Student: The target is an EthD family reductase from Cobetia crustatorum: MIKVNVLYPNGPQATFDFDYYRNTHLPLVAELLGDALQDKHVEMGLDASPGGEKAPYIAIGSLYFATVEAFHASLGPHAEQLMADVINFTNTQPSFQVSELL

The starting binder is a nanobody: QVQLVESGGGLVQAGGSLRLSCVVSGSIDNALFMGWYRQAPGKQRELVAAILAGILPLYVDSVKGRFTISKDNAKKTVYLQMNSLKPEDTADYFCNLLLLNKKVLRVWGQGTQVTVSS

Computed backbone of the complex, before any changes:
Amino acid sequence: MIKVNVLYPNGPQATFDFDYYRNTHLPLVAELLGDALQDKHVEMGLDASPGGEKAPYIAIGSLYFATVEAFHASLGPHAEQLMADVINFTNTQPSFQVSELL
Amino acid sequence: QVQLVESGGGLVQAGGSLRLSCVVSGSIDNALFMGWYRQAPGKQRELVAAILAGILPLYVDSVKGRFTISKDNAKKTVYLQMNSLKPEDTADYFCNLLLLNKKVLRVWGQGTQVTVSS
Repeated sequence: MIKVNVLYPNGPQATFDFDYYRNTHLPLVAELLGDALQDKHVEMGLDASPGGEKAPYIAIGSLYFATVEAFHASLGPHAEQLMADVINFTNTQPSFQVSELL
Repeated sequence: QVQLVESGGGLVQAGGSLRLSCVVSGSIDNALFMGWYRQAPGKQRELVAAILAGILPLYVDSVKGRFTISKDNAKKTVYLQMNSLKPEDTADYFCNLLLLNKKVLRVWGQGTQVTVSS
């Protein structure tokens, strides 16, 4: 099983609409990717570092797939549409980490 | 207004290589999506390769291991290196960008033709 973290960087001007992401964006991802998407959620960054630093990410989206191949095959036809939706919930540019669950 | 100009297409023998370039008239630093699509005669346009948020490459299975998408922000250029070309790769190739400005700006190029002979 693999996890795709979508990392939305924090910053002084960063904004993130959690209600839109939870109620519109993630459901859209699930609709377009279908059975390939095994689970999904979003995490809100907390300013909980020992030194009081702000969270490095305002939000982290998490998507779960059986394999990297399943992720690429399901996302490819819909990637442009899903990336176009980003402006509707954040002014940040996301980054990605693809990882294997051990 | 942002414009895209593709180049590097042509006639090549099977097994050969081509490098496609997509020159952008503006900055690509804030691109949410940089994609290469292709369209063969009588077929629908299909994704070939993309870079998501300037960092995550994505390839369709038919080109994986043979094609490489890349970018050069200083040159405002997106590349598609095409190796081990097959006749099935014959198509018009199009560059597509999504740019984050106050709105999402979607831009397409005019295309460059690739013909792979057996």

Tutor: Every structure and binding effect we discuss is a computational prediction, not a measurement.

Student: Numbering each chain sequentially, would Phe33Met/Leu98Phe strengthen the binder's grip?

Tutor: No, it weakens the predicted grip, so the starting design remains the parent sequence, our best so far. In CDR1, Met33 keeps the target's Glu80 and Met83 but loses Ala79. In CDR3, Phe98 reaches only what leucine already does. CDR2 also loses some contact with the target's Pro94 and Phe96, so moving the aromatic bulk may unsettle the fit.

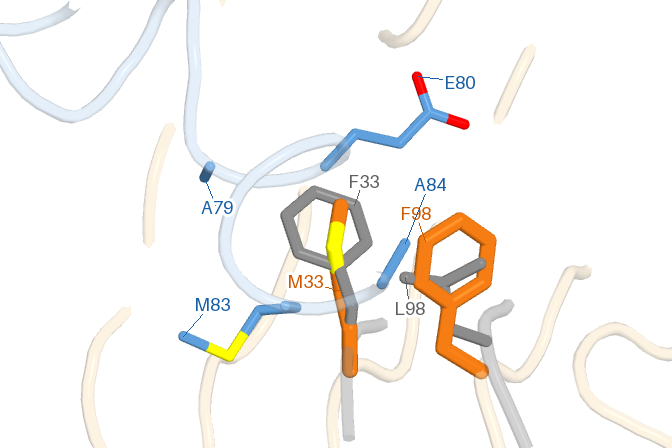
Phe33Met/Leu98Phe beside target Ala79, Glu80, Met83 and Ala84, with old side chains gray, new ones orange and target residues blue. Here and below, any dashes link polar atoms that lie close in one sampled model; the text follows the consensus of the predictions, so the two can differ.

Student: Compared with the parent sequence, does Gly54Leu/Leu58Thr/Tyr59His/Leu100Met improve binding?

Tutor: No, predicted binding declines. In CDR2, Leu58 rests against the target's helical His72 and Leu75, and the shorter threonine gives up that packing. This may outweigh Met100's added reach to the target's Asn91 and Thr92. Binder positions 54 and 59 contribute little contact before or after.

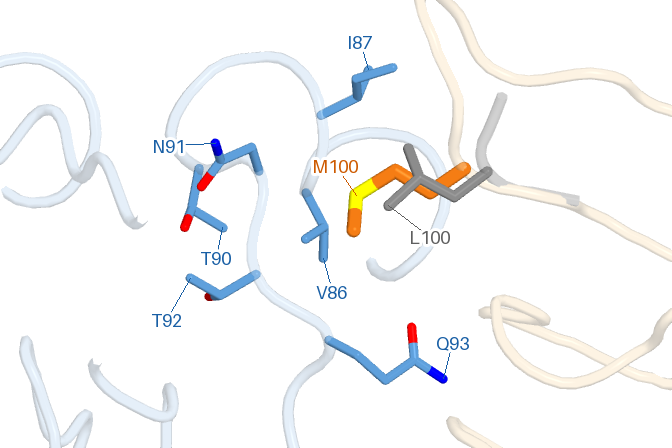
Leu100Met near target Ile87, Asn91 and Thr92.

Student: Would Leu100Gln/Arg106Lys be expected to raise or lower binding?

Tutor: Neither, most likely, so the parent sequence stays. In CDR3, Gln100 still lies against the target's Ile87 and adds a hydrogen bond to its Thr90 backbone. Lys106 preserves the salt bridge to target Glu80, which also gains a hydrogen bond from framework Tyr37. The binder's Leu98 loses target Met83, perhaps offsetting these gains.

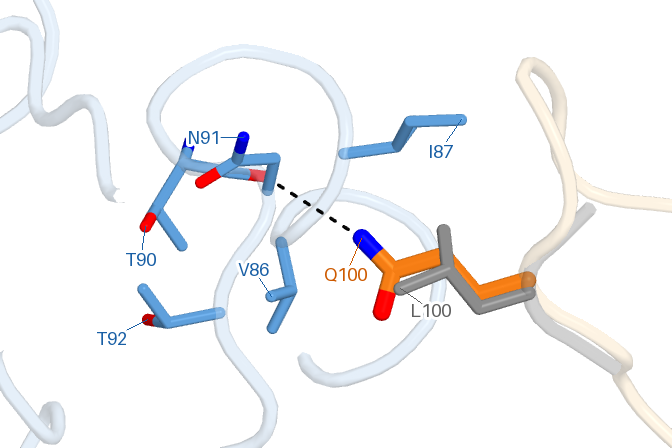
Leu100Gln near target Ile87 and Thr90.

Student: Does Leu58Trp/Arg106Lys reduce the binder's hold?

Tutor: Yes, the modelled hold is reduced. Trp58 hydrogen-bonds to the target's His72 backbone but trades its Leu75 for Gly76, and the binder's Leu47, Ile55 and Leu98 each lose some packing. Since Lys106 keeps the salt bridge, the bulky tryptophan is the likelier cause.

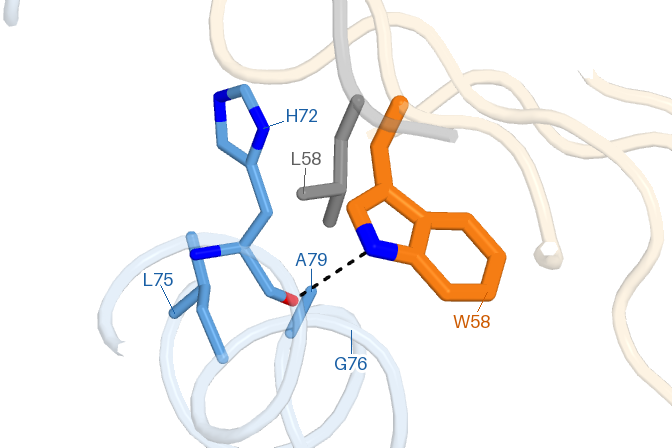
Leu58Trp beside target His72, Leu75 and Gly76.

Student: With Leu32Phe/Arg106His, is binding tightened or loosened?

Tutor: Greatly loosened, by prediction, and no reliable bound structure emerges. In the parent sequence, Leu32 touches the target's Met83 and Val86, while Arg106 pairs with its Glu80. A mostly neutral histidine probably cannot replace that charge, and phenylalanine may crowd the helix, but the effects can't be separated.

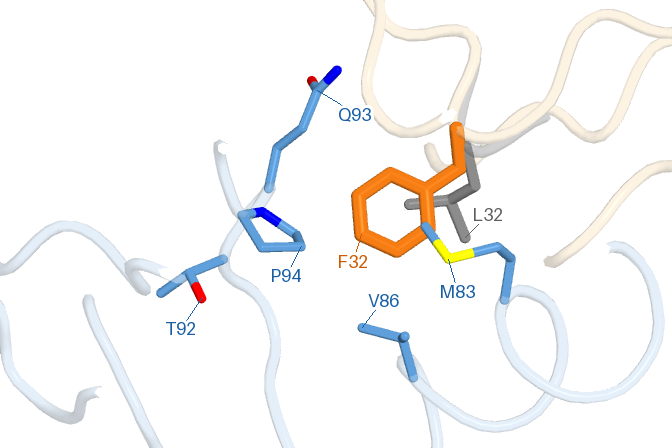
Leu32Phe near target Met83, Val86 and Pro94.

Student: Would Phe33Tyr/Leu52Ile/Tyr59Trp/Val104Leu strengthen the grip?

Tutor: No, computed binding stays roughly where it is, and the candidate is dropped. Tyr33 keeps phenylalanine's partners. Ile52 retains the target's Phe96 while exchanging Ala79 for Leu75 and Met83. Trp59 newly reaches target His72, and Leu104 adds target Ala84. These similar side chains seem tolerated, though the extra contacts bring no net gain.

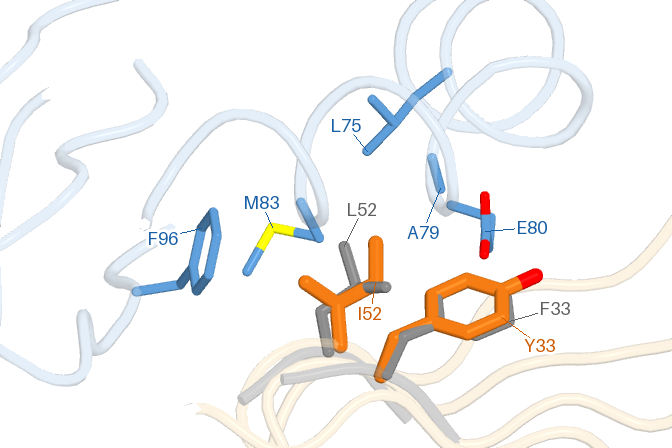
Phe33Tyr/Leu52Ile among target Leu75, Ala79, Met83 and Phe96.

Student: Does the Leu52Asn/Val104Ile candidate improve on the parent sequence?

Tutor: No, predicted binding declines sharply. Asn52 keeps target Phe96 but loses Ala79, and the binder's Leu32 leaves target Val86. Ile104 adds target Ala84 to Ile87, so suspicion falls on asparagine: burying an amide among hydrophobic residues costs it hydrogen bonds with water.

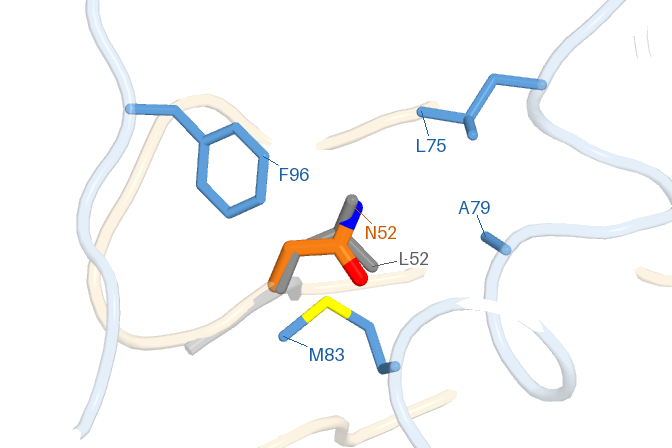
Leu52Asn among target Leu75, Ala79, Met83 and Phe96.

Student: Would Ala53Gly/Ile55Val raise or lower binding?

Tutor: Raise it, the prediction says, and this becomes the parent sequence. The contacts don't explain why. In CDR2, Ala53 sits against the target's Pro94 and Phe96, and Ile55 against its Ser95 and Phe96, whereas the smaller replacements only graze the surface. Less bulk might let the loop settle more comfortably.

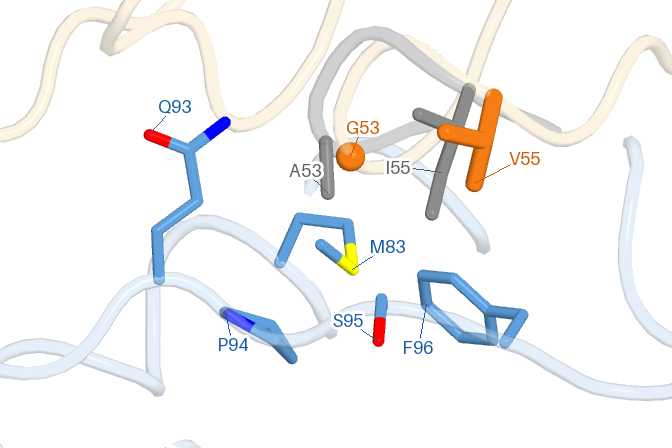
Ala53Gly/Ile55Val beside target Pro94, Ser95 and Phe96.

Student: Does Gly54Gln/Arg106Lys reduce the hold?

Tutor: No, the predicted hold is essentially unaffected, and neither mutation is kept. Where glycine has no lasting contact, Gln54 only brushes target Gln93. Lys106 maintains the salt bridge to target Glu80, again joined by framework Tyr37, suggesting that either positive side chain serves.

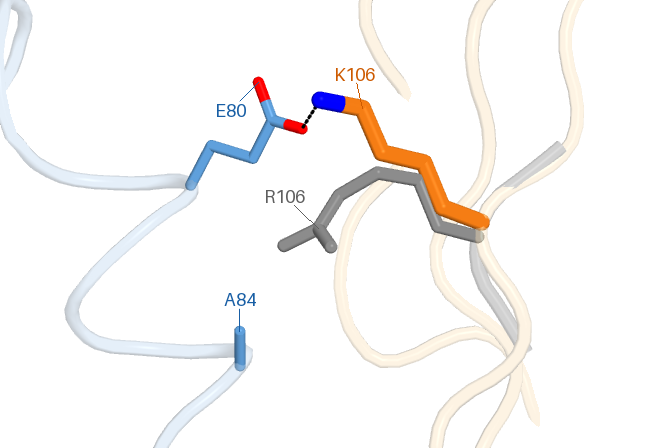
Arg106Lys near target Glu80 and Ala84.

Student: With Leu100Gln/Val104Leu, is binding tightened or loosened?

Tutor: Tightened, by the look of the prediction, and both mutations join the parent sequence. Both CDR3 positions keep the target's Ile87. Gln100 adds a hydrogen bond to the target's Thr90 backbone, which a leucine side chain cannot offer, and the longer Leu104 reaches target Ala84. Each also appears in an earlier neutral candidate, so neither earns the credit alone.

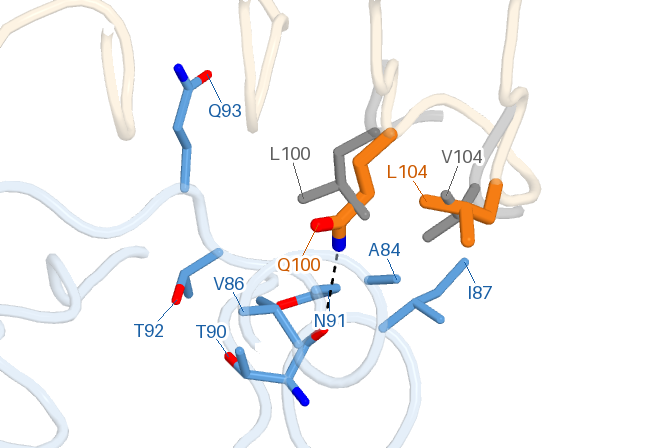
Leu100Gln/Val104Leu near target Ala84, Ile87 and Thr90.

Student: Would Asn30Gln/Gly53Trp/Asn96Asp/Gln100Trp strengthen the grip?

Tutor: No, it greatly weakens the predicted grip. The binder's Asp96 puts a negative charge beside target Glu80, probably repelling it. Trp100 shifts onto the target's Asn91 and Thr92, losing Ile87 and the Thr90 hydrogen bond. Trp53 gains packing, reaching even target Val6, but may displace its neighbors, since the binder's Ala31, Leu32 and Leu52 all lose contacts. Gln30 stays peripheral.

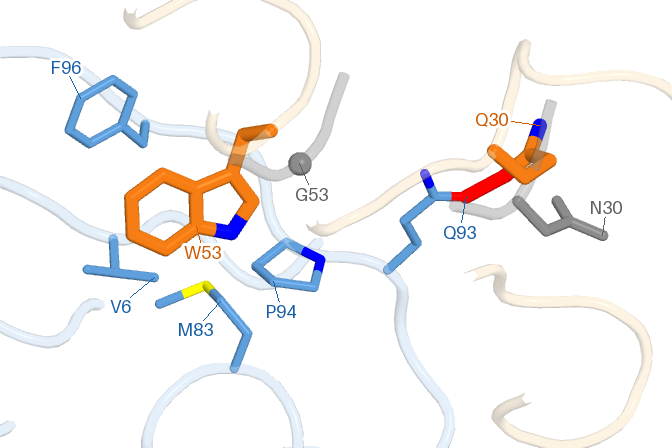
Asn30Gln/Gly53Trp near target Val6, Met83, Gln93 and Phe96.

Student: Does Leu52Gln/Leu104Phe bind better than the parent sequence?

Tutor: No, computed binding declines steeply, with no trustworthy placement of the binder. Leu52 in the parent sequence lies against the target's Met83 and Phe96, and Leu104 against its Ala84 and Ile87. Glutamine may be too polar for the first patch, and phenylalanine awkwardly shaped for the second.

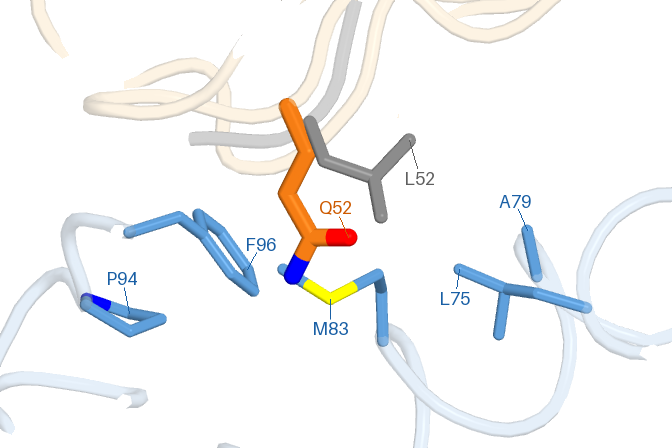
Leu52Gln, overlaid on the parent sequence's pose, near target Met83 and Phe96.

Student: Would Met34Ser/Asn101Gly be expected to raise or lower binding?

Tutor: Neither; it likely stays level, so the parent sequence stands. Binder position 34 has no stable target contact either way, and Gly101 comes just within reach of target Ile87. The binder's Gln100 trades packing on Ile87 for a hydrogen bond to the target's Thr92 backbone, possibly an even exchange.

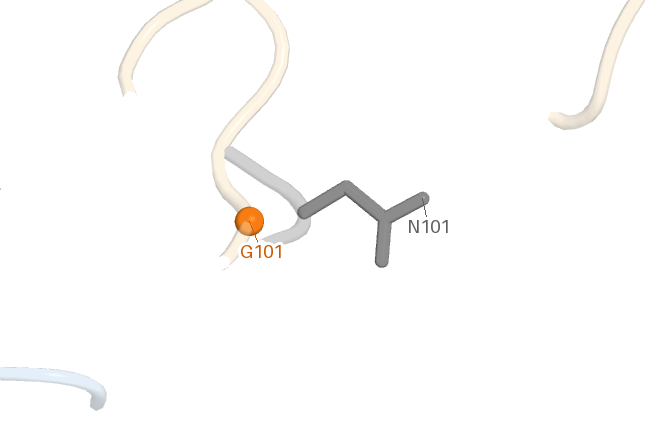
Asn101Gly, with no target residue near enough to show.

Student: Does Asn30Leu/Leu32Phe/Leu52Tyr/Arg106Ala reduce the hold?

Tutor: Yes, the predicted hold is much reduced, and the complex is too uncertain to read. Ala106 cannot form the salt bridge to target Glu80, and rings at binder positions 32 and 52 may overfill the space the leucines occupy around target Met83. The binder's Asn30 only skims target Gln93, making its replacement a weaker suspect.

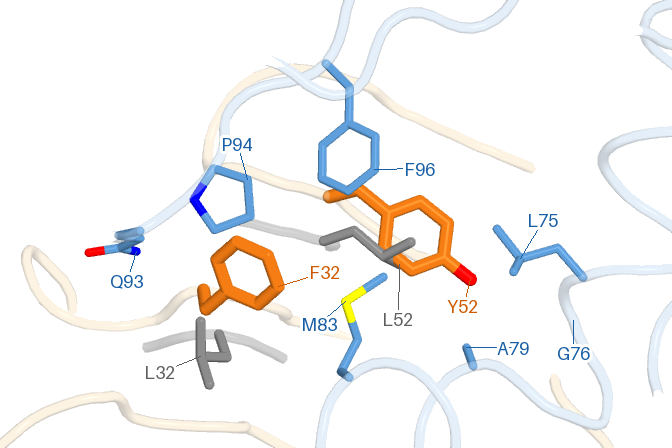
Leu32Phe/Leu52Tyr near target Met83, Pro94 and Phe96.

Student: Does Asp29Glu/Pro57Ser tighten or loosen binding?

Tutor: Seemingly neither in the prediction, so it isn't carried forward. Before and after, binder position 29 merely grazes target Gln93, and position 57 target His72. There is probably little to gain or lose.

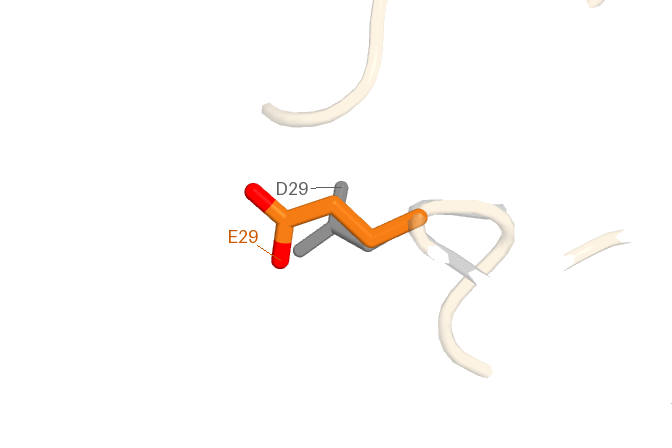
Asp29Glu, with no target residue close enough to appear.

Student: Would Val55Thr/Leu58His/Asn101Gly/Arg106Lys strengthen the grip?

Tutor: Yes, it strengthens predicted binding and becomes the parent sequence. Thr55 swaps valine's packing on target Ser95 for a hydrogen bond to the Phe96 backbone in that strand. His58 keeps the target's His72 and Leu75, adds Gly76, and hydrogen-bonds to His72 and the Gly76 backbone. Lys106 holds target Glu80 alongside framework Tyr37, while Gly101 hardly touches the target. The new polar bonds plausibly outweigh some lost CDR3 packing, though no mutation is isolated.

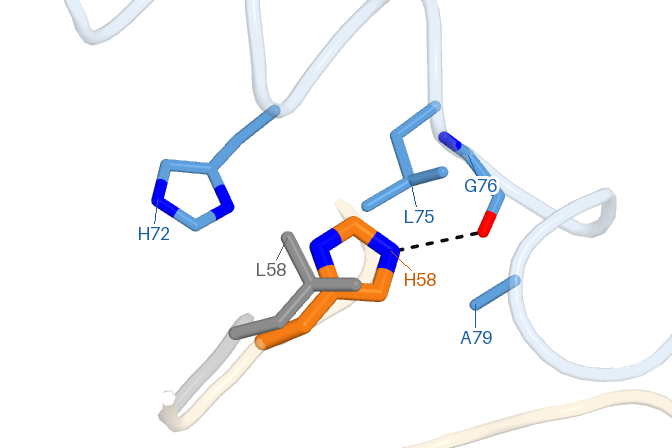
Leu58His beside target His72, Leu75 and Gly76.

Student: Compared with that parent sequence, does Leu56Asn/Leu98Gln improve binding?

Tutor: No, modelled binding falls a long way, leaving no dependable structure. Leu56 normally covers the target's Phe71 and Phe96, and Leu98 lies along its Glu80 and Ala84. Amides presumably replace that hydrophobic packing poorly.

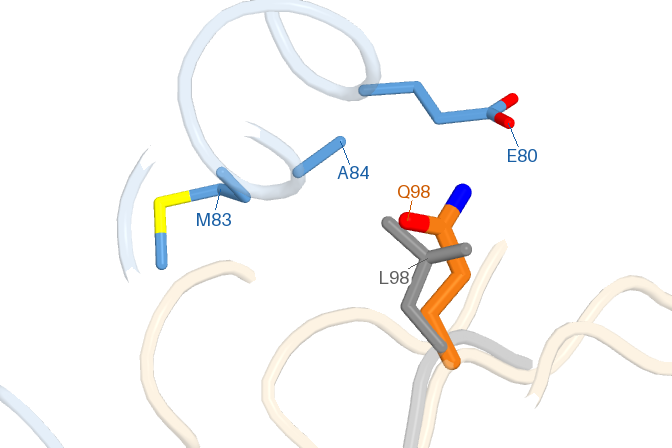
Leu98Gln, overlaid on the parent sequence's pose, near target Glu80, Met83 and Ala84.

Student: Would Pro57Leu/Leu98Ile/Gly101Arg/Leu104Phe be expected to raise or lower binding?

Tutor: Lower it, most likely. Phe104 loses leucine's contact with the target's Ala84 and Ile87, the clearest suspect, and the binder's His58 slips off target Leu75. Ile98 keeps the same partners, Leu57 remains marginal, and Arg101 finds no lasting contact.

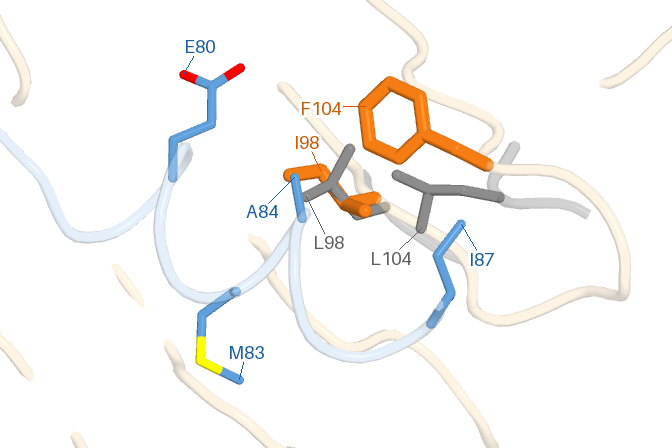
Leu98Ile/Leu104Phe near target Glu80, Ala84 and Ile87.

Student: Which candidate is best overall?

Tutor: The one carrying Ala53Gly/Ile55Thr/Leu58His/Leu100Gln/Asn101Gly/Val104Leu/Arg106Lys relative to the start: QVQLVESGGGLVQAGGSLRLSCVVSGSIDNALFMGWYRQAPGKQRELVAAILGGTLPHYVDSVKGRFTISKDNAKKTVYLQMNSLKPEDTADYFCNLLLQGKKLLKVWGQGTQVTVSS

It is predicted to bind far better than the starting design, with a confidently modelled interface.

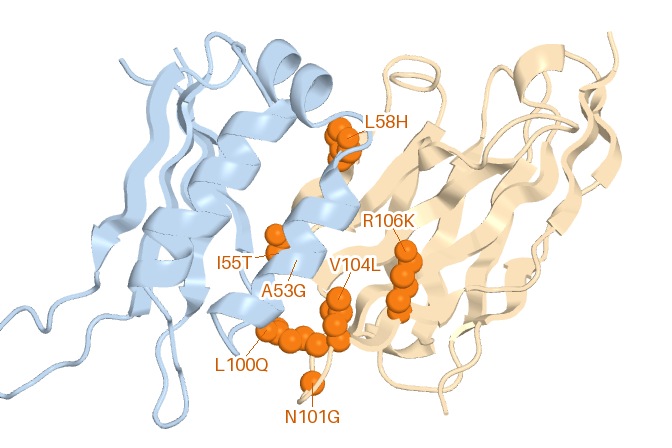
The final complex, with the target pale blue, the binder pale orange and side chains that differ from the start as orange spheres.

Student: What does this target want from a binder?

Tutor: The predictions favor a hydrophobic core of well-sized side chains. The binder's aromatic Phe33 covers the target's Ala79, Glu80 and Met83. Leucines at 52 and 56 meet target Phe96, leucine at 32 meets target Val86, and leucines at 98 and 104 follow the target helix from Glu80 to Ile87.

Around that core, they favor polar groups with definite partners: lysine or arginine at 106, supported by Tyr37, for target Glu80; threonine at 55 for the target's strand backbone; histidine at 58 for its His72 and Gly76; and glutamine at 100 for its Thr90 and Thr92 backbone. The CDR1 backbone bonds to target Gln93, and position 53 stays small.

They disfavor amides at binder positions 52, 56 and 98, aromatic rings at 32, 52, 53, 98 and 104, threonine or tryptophan at 58, an acid at 96, and losing the positive charge at 106. Because every candidate combines mutations, each of these preferences is an inference.